User: Which surface of the target does this nanobody cover? The target is ParE, a plasmid stabilization system protein from Capnocytophaga.

Target: MGKKVKVTWSAVAKIQYYDTLIFWNEHNQSNEYSKKIRAKIKEASSKLSSFPKIGKERPEDREVRQIIVLSHFSLFYRIYEINEDLTEIVIVTFWDNRNDPNKLKF

Starting nanobody: EVQLQASGGGLVQAGGSLRLSCAASGSISDVNTMAWYRQSPGKERELVAKSLKTLTEYADSVKGRFTISNDAAKNTVDLQMNSLKPEDTAVYYCNAAKKQWSDLILESNYVWGQGTQVTVSS

The two are predicted to dock like this:
């Protein structure tokens, strides 16, 4: 009937995301920042579901797009048109932009 | 269940203006994105304008002439249509994206309102 859009995460991106939450919980001895990260990630996913092409295309792979969250984190994602009724957006990497850029993979 | 009510259509001369309004009712806590689409006879339904908070997107054919705005307190989204052309003649539909979460997975399904006819005479 109506169009469906799904936003999903690769296994790699999930690990990167949860490792980041654990790191900041332990570093701060508080879950306040990780709660803020979680809220902003939900907000970003909602934006992607409505504006899939809002992220900037990556020069090294134009099918990968990037949005920035909380000034320091990037969501890298791909858009898949599964059929005329279903679009899937897969977040393939969750990245702290302050990390070594040579280790960034899609 | 989310229900949408579109209003404000009618007949107007070229160069004129109309304001469409779409009100959402029911369980709207998971509905964040509102949009206007239009369909002319024999053509596919096309996006006219989309809004999520301060983010907006417009079809190229309406940029500078149409403005989408929302009123979070009333759960409405309006489409101000200026400098209307005969080519804008269509049935206008409002639409909302109903969003459901399962952990990190987001599913977004479109909910449609009834159409309102806009006719622009030359």

Advisor: Its CDR3 runs along the target's N-terminal stretch, Lys3 to Trp9, and reaches helical surfaces at Tyr17, Tyr18 and Lys42 to Ser50. CDR1 and CDR2 cover target Ser50 and Phe51, with CDR2 extending to Lys47 and Ile54. Numbering is sequential along each chain, with no antibody scheme. All structures and outcomes here are computed rather than measured.

User: Is the nanobody's L104M/L106P variant expected to bind worse?

Advisor: Yes, far worse, with no reliable pose. Leu104 packs against target Trp9, Tyr17 and Tyr18, while Leu106 pairs its backbone with target Val7. Proline lacks an amide hydrogen and plausibly disrupts that pairing, though methionine may contribute. The start remains the incumbent.

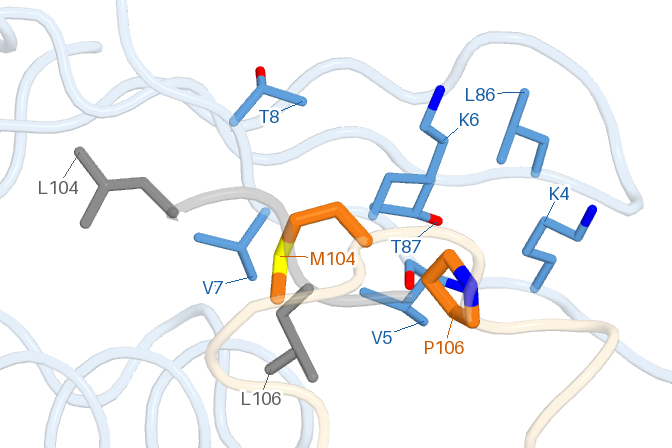
L104M/L106P overlaid on the earlier pose by target Lys4 to Thr8, with old side chains gray, new ones orange and target residues blue. Throughout, dashed lines are the polar contacts of just the one model drawn; a bond that most other predictions lack is treated as absent in the text.

User: Evaluate the predicted effect of I105T/Y110H on affinity.

Advisor: It increases, making this the incumbent. Position 105 shifts from target Thr8 to Lys6. His110 keeps tyrosine's packing on target Lys3, adds Gly2 and hydrogen-bonds to the Lys3 backbone. Binder Glu107 trades target Lys6 for a salt bridge with Lys4. Polar side chains may suit this lysine-rich stretch.

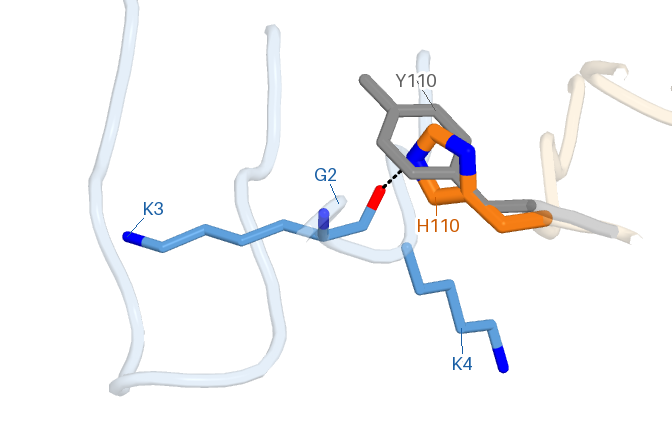
Y110H beside target Gly2, Lys3 and Lys4.

User: Does T56Y/H110T lose predicted affinity?

Advisor: Yes, affinity is lost. Thr110 keeps only target Gly2, perhaps being too short to reach Lys3. Tyr56 also gives up threonine's faint contact with target Phe51.

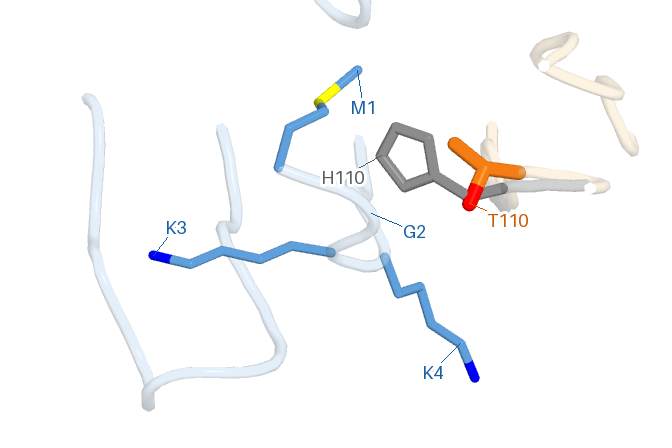
H110T beside target Met1 to Lys4.

User: Is L55W/T105I predicted to bind worse?

Advisor: Yes, much worse, and its placement is uncertain. Leu55 nestles against target Lys47, Phe51 and Ile54, where tryptophan may be too bulky. Ile105 is the weaker suspect, since the starting design accommodates it.

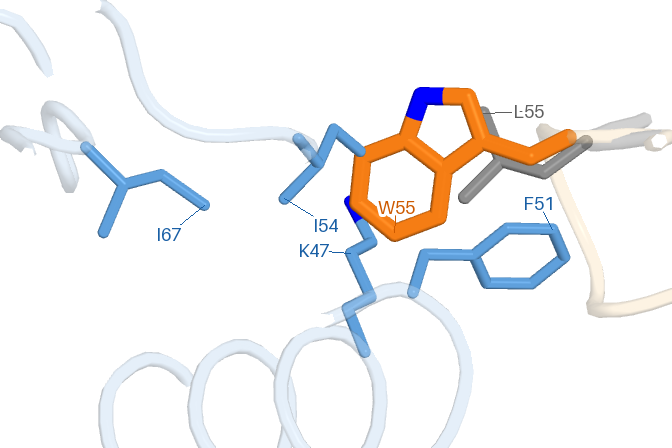
L55W overlaid on the earlier pose near target Lys47, Phe51 and Ile54.

User: How does N32R/S51I affect computed affinity?

Advisor: It drops sharply, leaving no dependable pose. Binder Asn32 only grazes target Ser46, and binder Ser51 has no lasting target contact, so the contacts do not explain this.

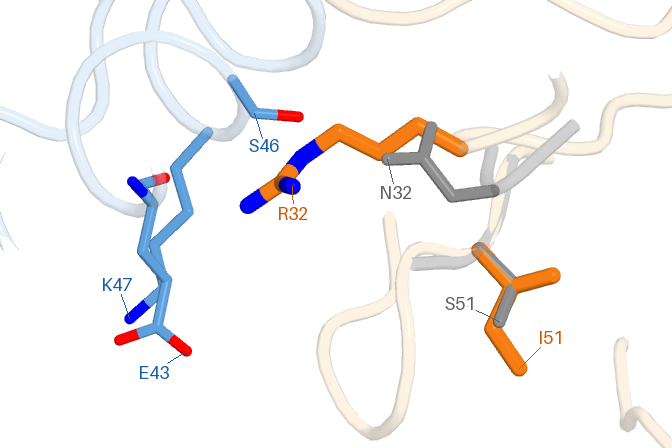
N32R/S51I overlaid on the earlier pose near target Glu43, Ser46 and Lys47.

User: Does L55F/L104Y lose modelled affinity?

Advisor: Yes, a great deal, and no convincing complex forms. Both leucines fill hydrophobic patches, at target Phe51 and Trp9 respectively. Rigid aromatic rings may fit these less well, but either edit could be responsible.

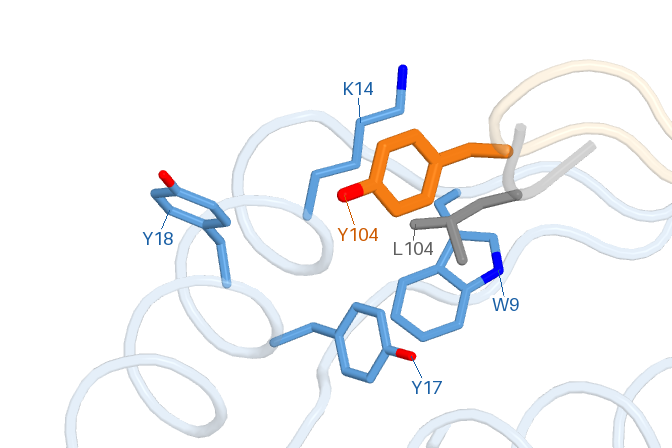
L104Y beside target Trp9, Lys14, Tyr17 and Tyr18.

User: Is L52Y/L106K expected to bind worse?

Advisor: Yes, far worse, without a settled pose. Leu52 rests on target Lys47 and Phe51, and Leu106 on target Val7 and Ser45. Tyrosine may crowd the first site, while lysine could bury a charge in the second.

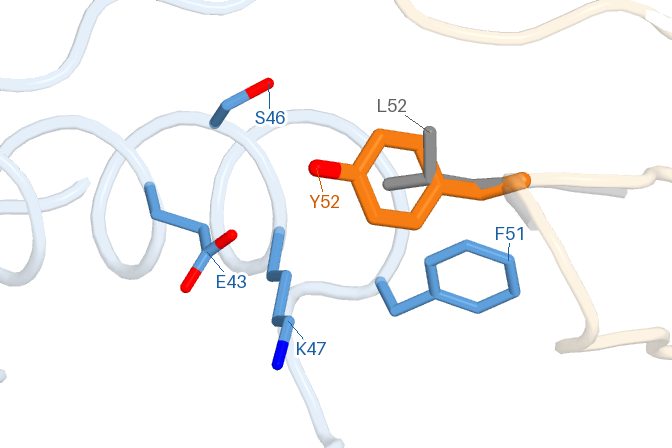
L52Y overlaid on the earlier pose near target Lys47 and Phe51.

User: Evaluate L52I/L104Y for predicted affinity.

Advisor: It decreases steeply, and the binding mode is unresolved. Isoleucine preserves hydrophobicity beside target Phe51 but changes the branching. Tyr104 recurs with a different partner, which casts suspicion on it without isolating it.

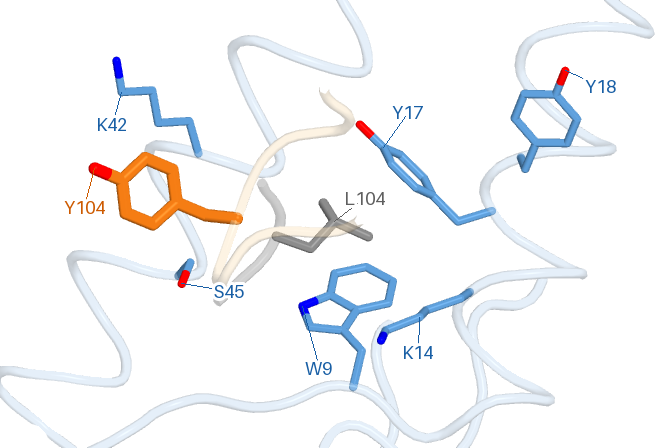
L104Y near target Trp9, Tyr17, Tyr18 and Lys42.

User: Does L104M/S108W lose predicted affinity?

Advisor: Yes, heavily, with no trustworthy pose. Ser108 pairs its backbone with target Val5, and a bulky indole might pry the strands apart. Flexible methionine may also fill the target's aromatic patch less snugly than leucine.

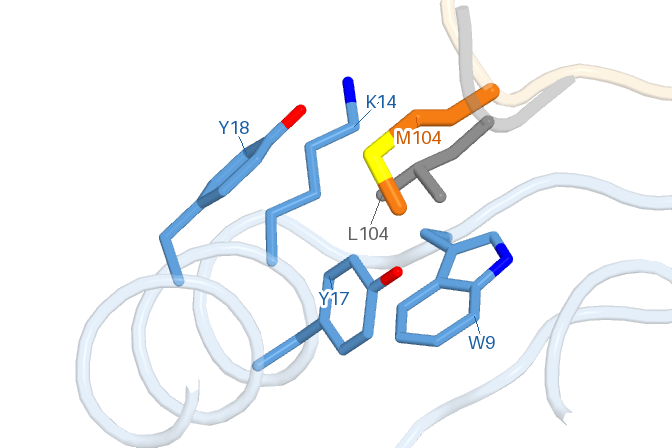
L104M beside target Trp9, Lys14, Tyr17 and Tyr18.

User: Is T33S/E107T predicted to bind worse?

Advisor: No, better, and it becomes the incumbent. Ser33 keeps the hydrogen bond to target Ser50 with less packing. Thr107 still lies against target Lys4 but loses the salt bridge, which thus appears dispensable. Threonine's preference for strands may help, though the contacts show no obvious gain.

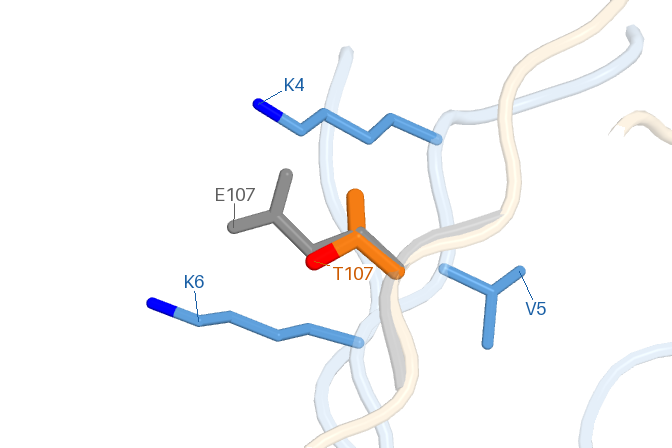
E107T beside target Lys4, Val5 and Lys6.

User: What is the computed effect of E57M/N109D on affinity?

Advisor: A large decrease, with no reliable placement. Glu57 merely brushes target Phe51, as Asn109 does target Lys4. Such light contacts leave the result unexplained.

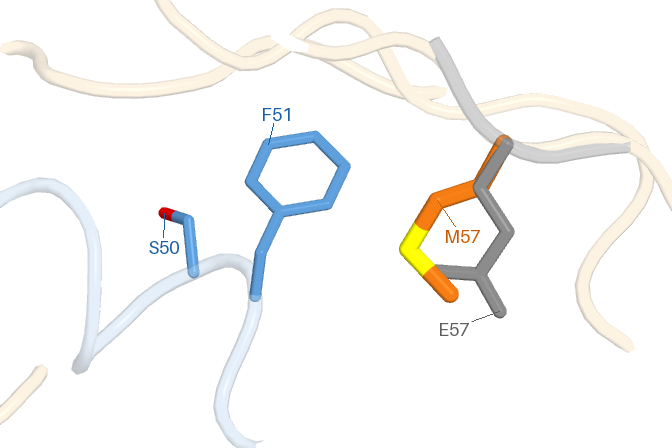
E57M overlaid on the earlier pose near target Ser50 and Phe51.

User: Does N32S/H110Q lose predicted affinity?

Advisor: Yes, it loses affinity. In this incumbent, Asn32 hydrogen-bonds to target Ser49, Ser50 and the Ser46 backbone, whereas the shorter serine hardly reaches Ser50. Gln110 retains histidine's contacts, so position 32 is the likelier cause. Extra packing by binder Lys50 and Glu57 does not compensate.

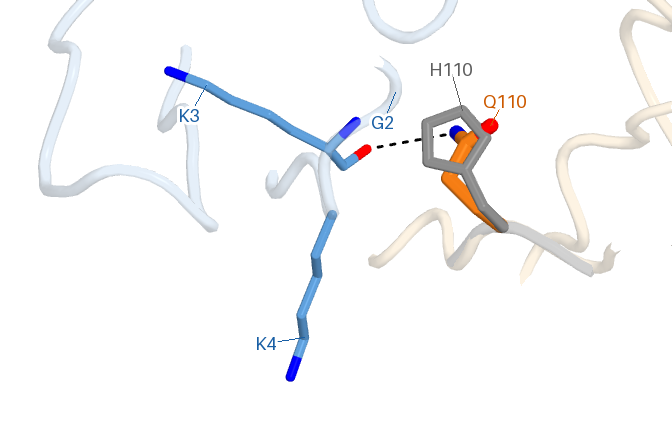
H110Q beside target Gly2, Lys3 and Lys4.

User: Is D103G/N109T expected to bind worse?

Advisor: No, better, so it takes over as incumbent. Thr109 packs on target Lys4, which asparagine only skims. Gly103 gives up the hydrogen bond to target Tyr18, and binder Tyr37 leaves target Gly2. Threonine may steady the strand, or glycine may ease the loop's turn; their shares are unknown.

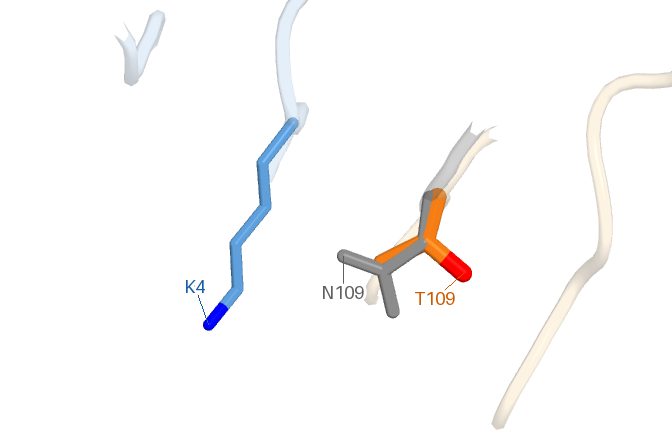
N109T beside target Lys4.

User: Evaluate the predicted effect of K99Q/L106Y on affinity.

Advisor: It falls greatly, despite added contacts. Gln99 hydrogen-bonds to target Ser46, which lysine scarcely touches. Tyr106 keeps leucine's backbone pairing with target Val7 and its packing on Val7, Ser45 and Ser46, and adds Ser49. The contacts offer no explanation, though the ring may fit awkwardly.

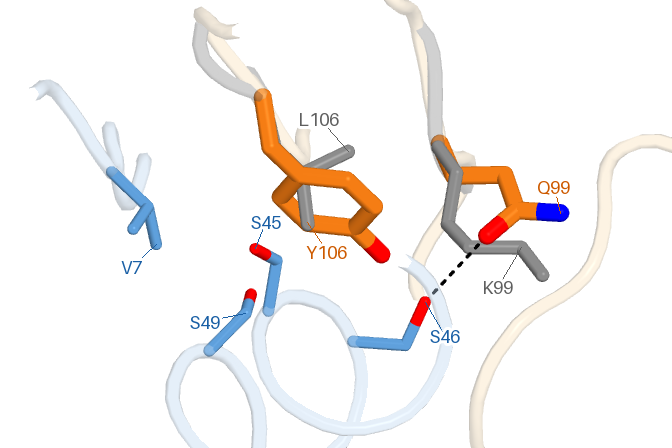
L106Y/K99Q beside target Val7, Ser45, Ser46 and Ser49.

User: Does L55P/T56V lose modelled affinity?

Advisor: Yes, a lot. Pro55 abandons leucine's packing on target Lys47, Phe51 and Ile54, and Val56 makes no steady contact. Binder Asn32 also loses target Ser46 and Ser49, suggesting a shift that new hydrogen bonds from binder Lys99 and His110 cannot offset.

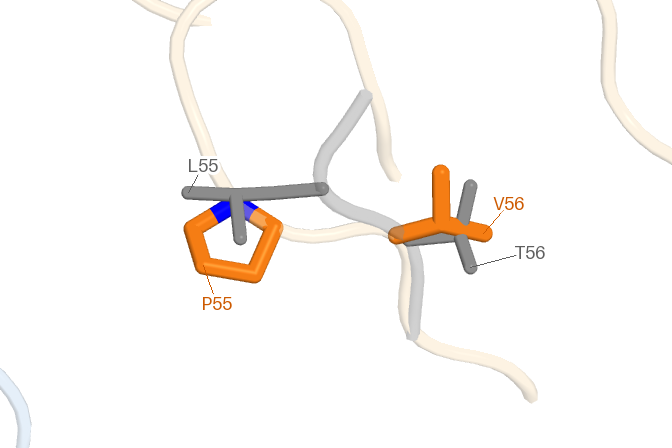
L55P/T56V with the old binder overlaid on the new pose and no target residue near enough to draw.

User: Is N32R/L104T predicted to bind worse?

Advisor: Yes, far worse, and the pose is undetermined. Arginine is probably too long for Asn32's bonds to the target serines, while small, polar threonine would cover target Trp9, Tyr17 and Tyr18 poorly.

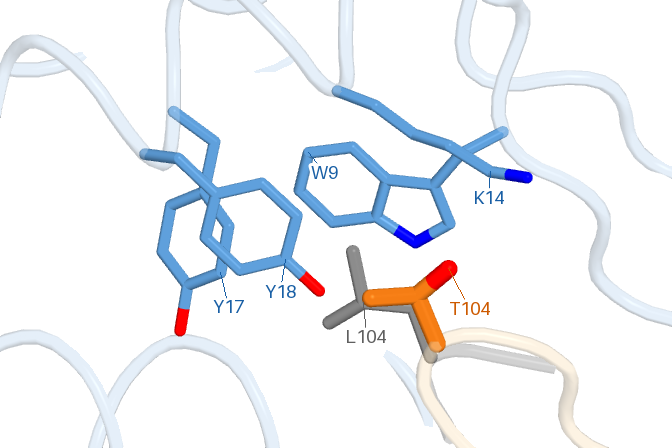
L104T beside target Trp9, Lys14, Tyr17 and Tyr18.

User: How does N32W/L55P affect expected affinity?

Advisor: It decreases sharply, with no credible pose. Tryptophan cannot reproduce asparagine's compact hydrogen bonding, and proline probably forfeits the packing around target Phe51 again.

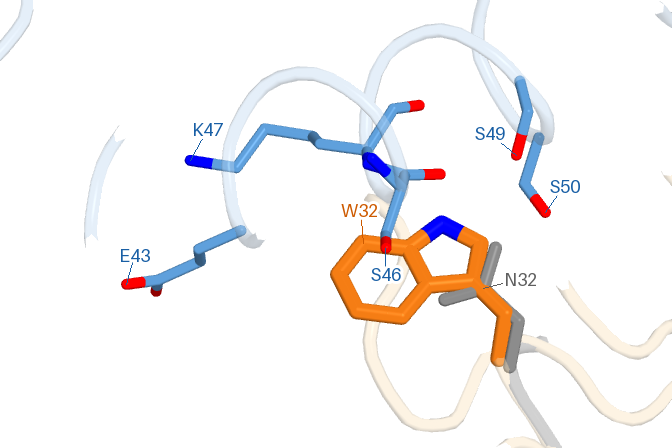
N32W overlaid on the earlier pose near target Ser46, Ser49 and Ser50.

User: Does E57Q/L104Y lose predicted affinity?

Advisor: Yes, by a wide margin. Gln57 grazes target Phe51 just as glutamate does. Tyr104 keeps target Trp9, Tyr17 and Tyr18 and adds Lys14, while binder Thr105 gains target Thr8. The contacts do not explain the loss, but every design with Tyr104 fares badly, suggesting a poor fit.

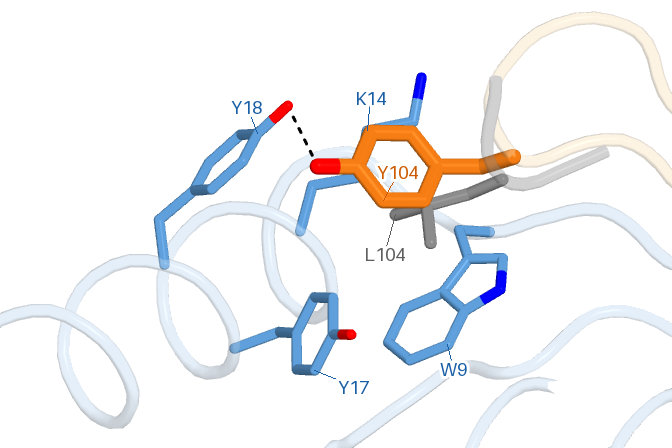
L104Y beside target Trp9, Lys14, Tyr17 and Tyr18.

User: Which design is best overall?

Advisor: The incumbent carrying T33S/D103G/I105T/E107T/N109T/Y110H, predicted to bind far better than the start and with a confidently modelled interface.

Final sequence: EVQLQASGGGLVQAGGSLRLSCAASGSISDVNSMAWYRQSPGKERELVAKSLKTLTEYADSVKGRFTISNDAAKNTVDLQMNSLKPEDTAVYYCNAAKKQWSGLTLTSTHVWGQGTQVTVSS

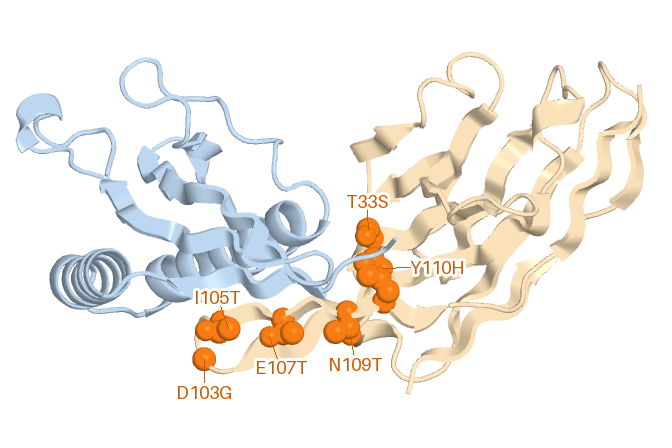
The final complex, target pale blue and binder pale orange, with side chains changed from the start as orange spheres.

User: What does this target want from a binder?

Advisor: The predictions favor a CDR3 that pairs with the target's strand, binder Leu106 with Val7 and Ser108 with Val5. They favor threonines at 105, 107 and 109 along this lysine-rich stretch, and His110 against target Gly2 and Lys3.

Leucines supply much of the packing: 104 on target Trp9, Tyr17 and Tyr18, 106 on Val7, and 52 and 55 around Phe51. The target's serines at 46, 49 and 50 suit compact hydrogen-bonding partners such as binder Asn32 and Ser33. Binder Trp101 on target Lys42 and Ser45, Lys50 on target Ser50 and Phe51, and Lys53's salt bridge to target Glu43 also contribute contacts, but are untested.

The predictions disfavor replacing those leucines, especially with aromatics or proline, replacing Asn32, or adding bulk at 108. Since all edits come in pairs, these preferences are inferences, and extra contacts alone do not ensure better predicted binding.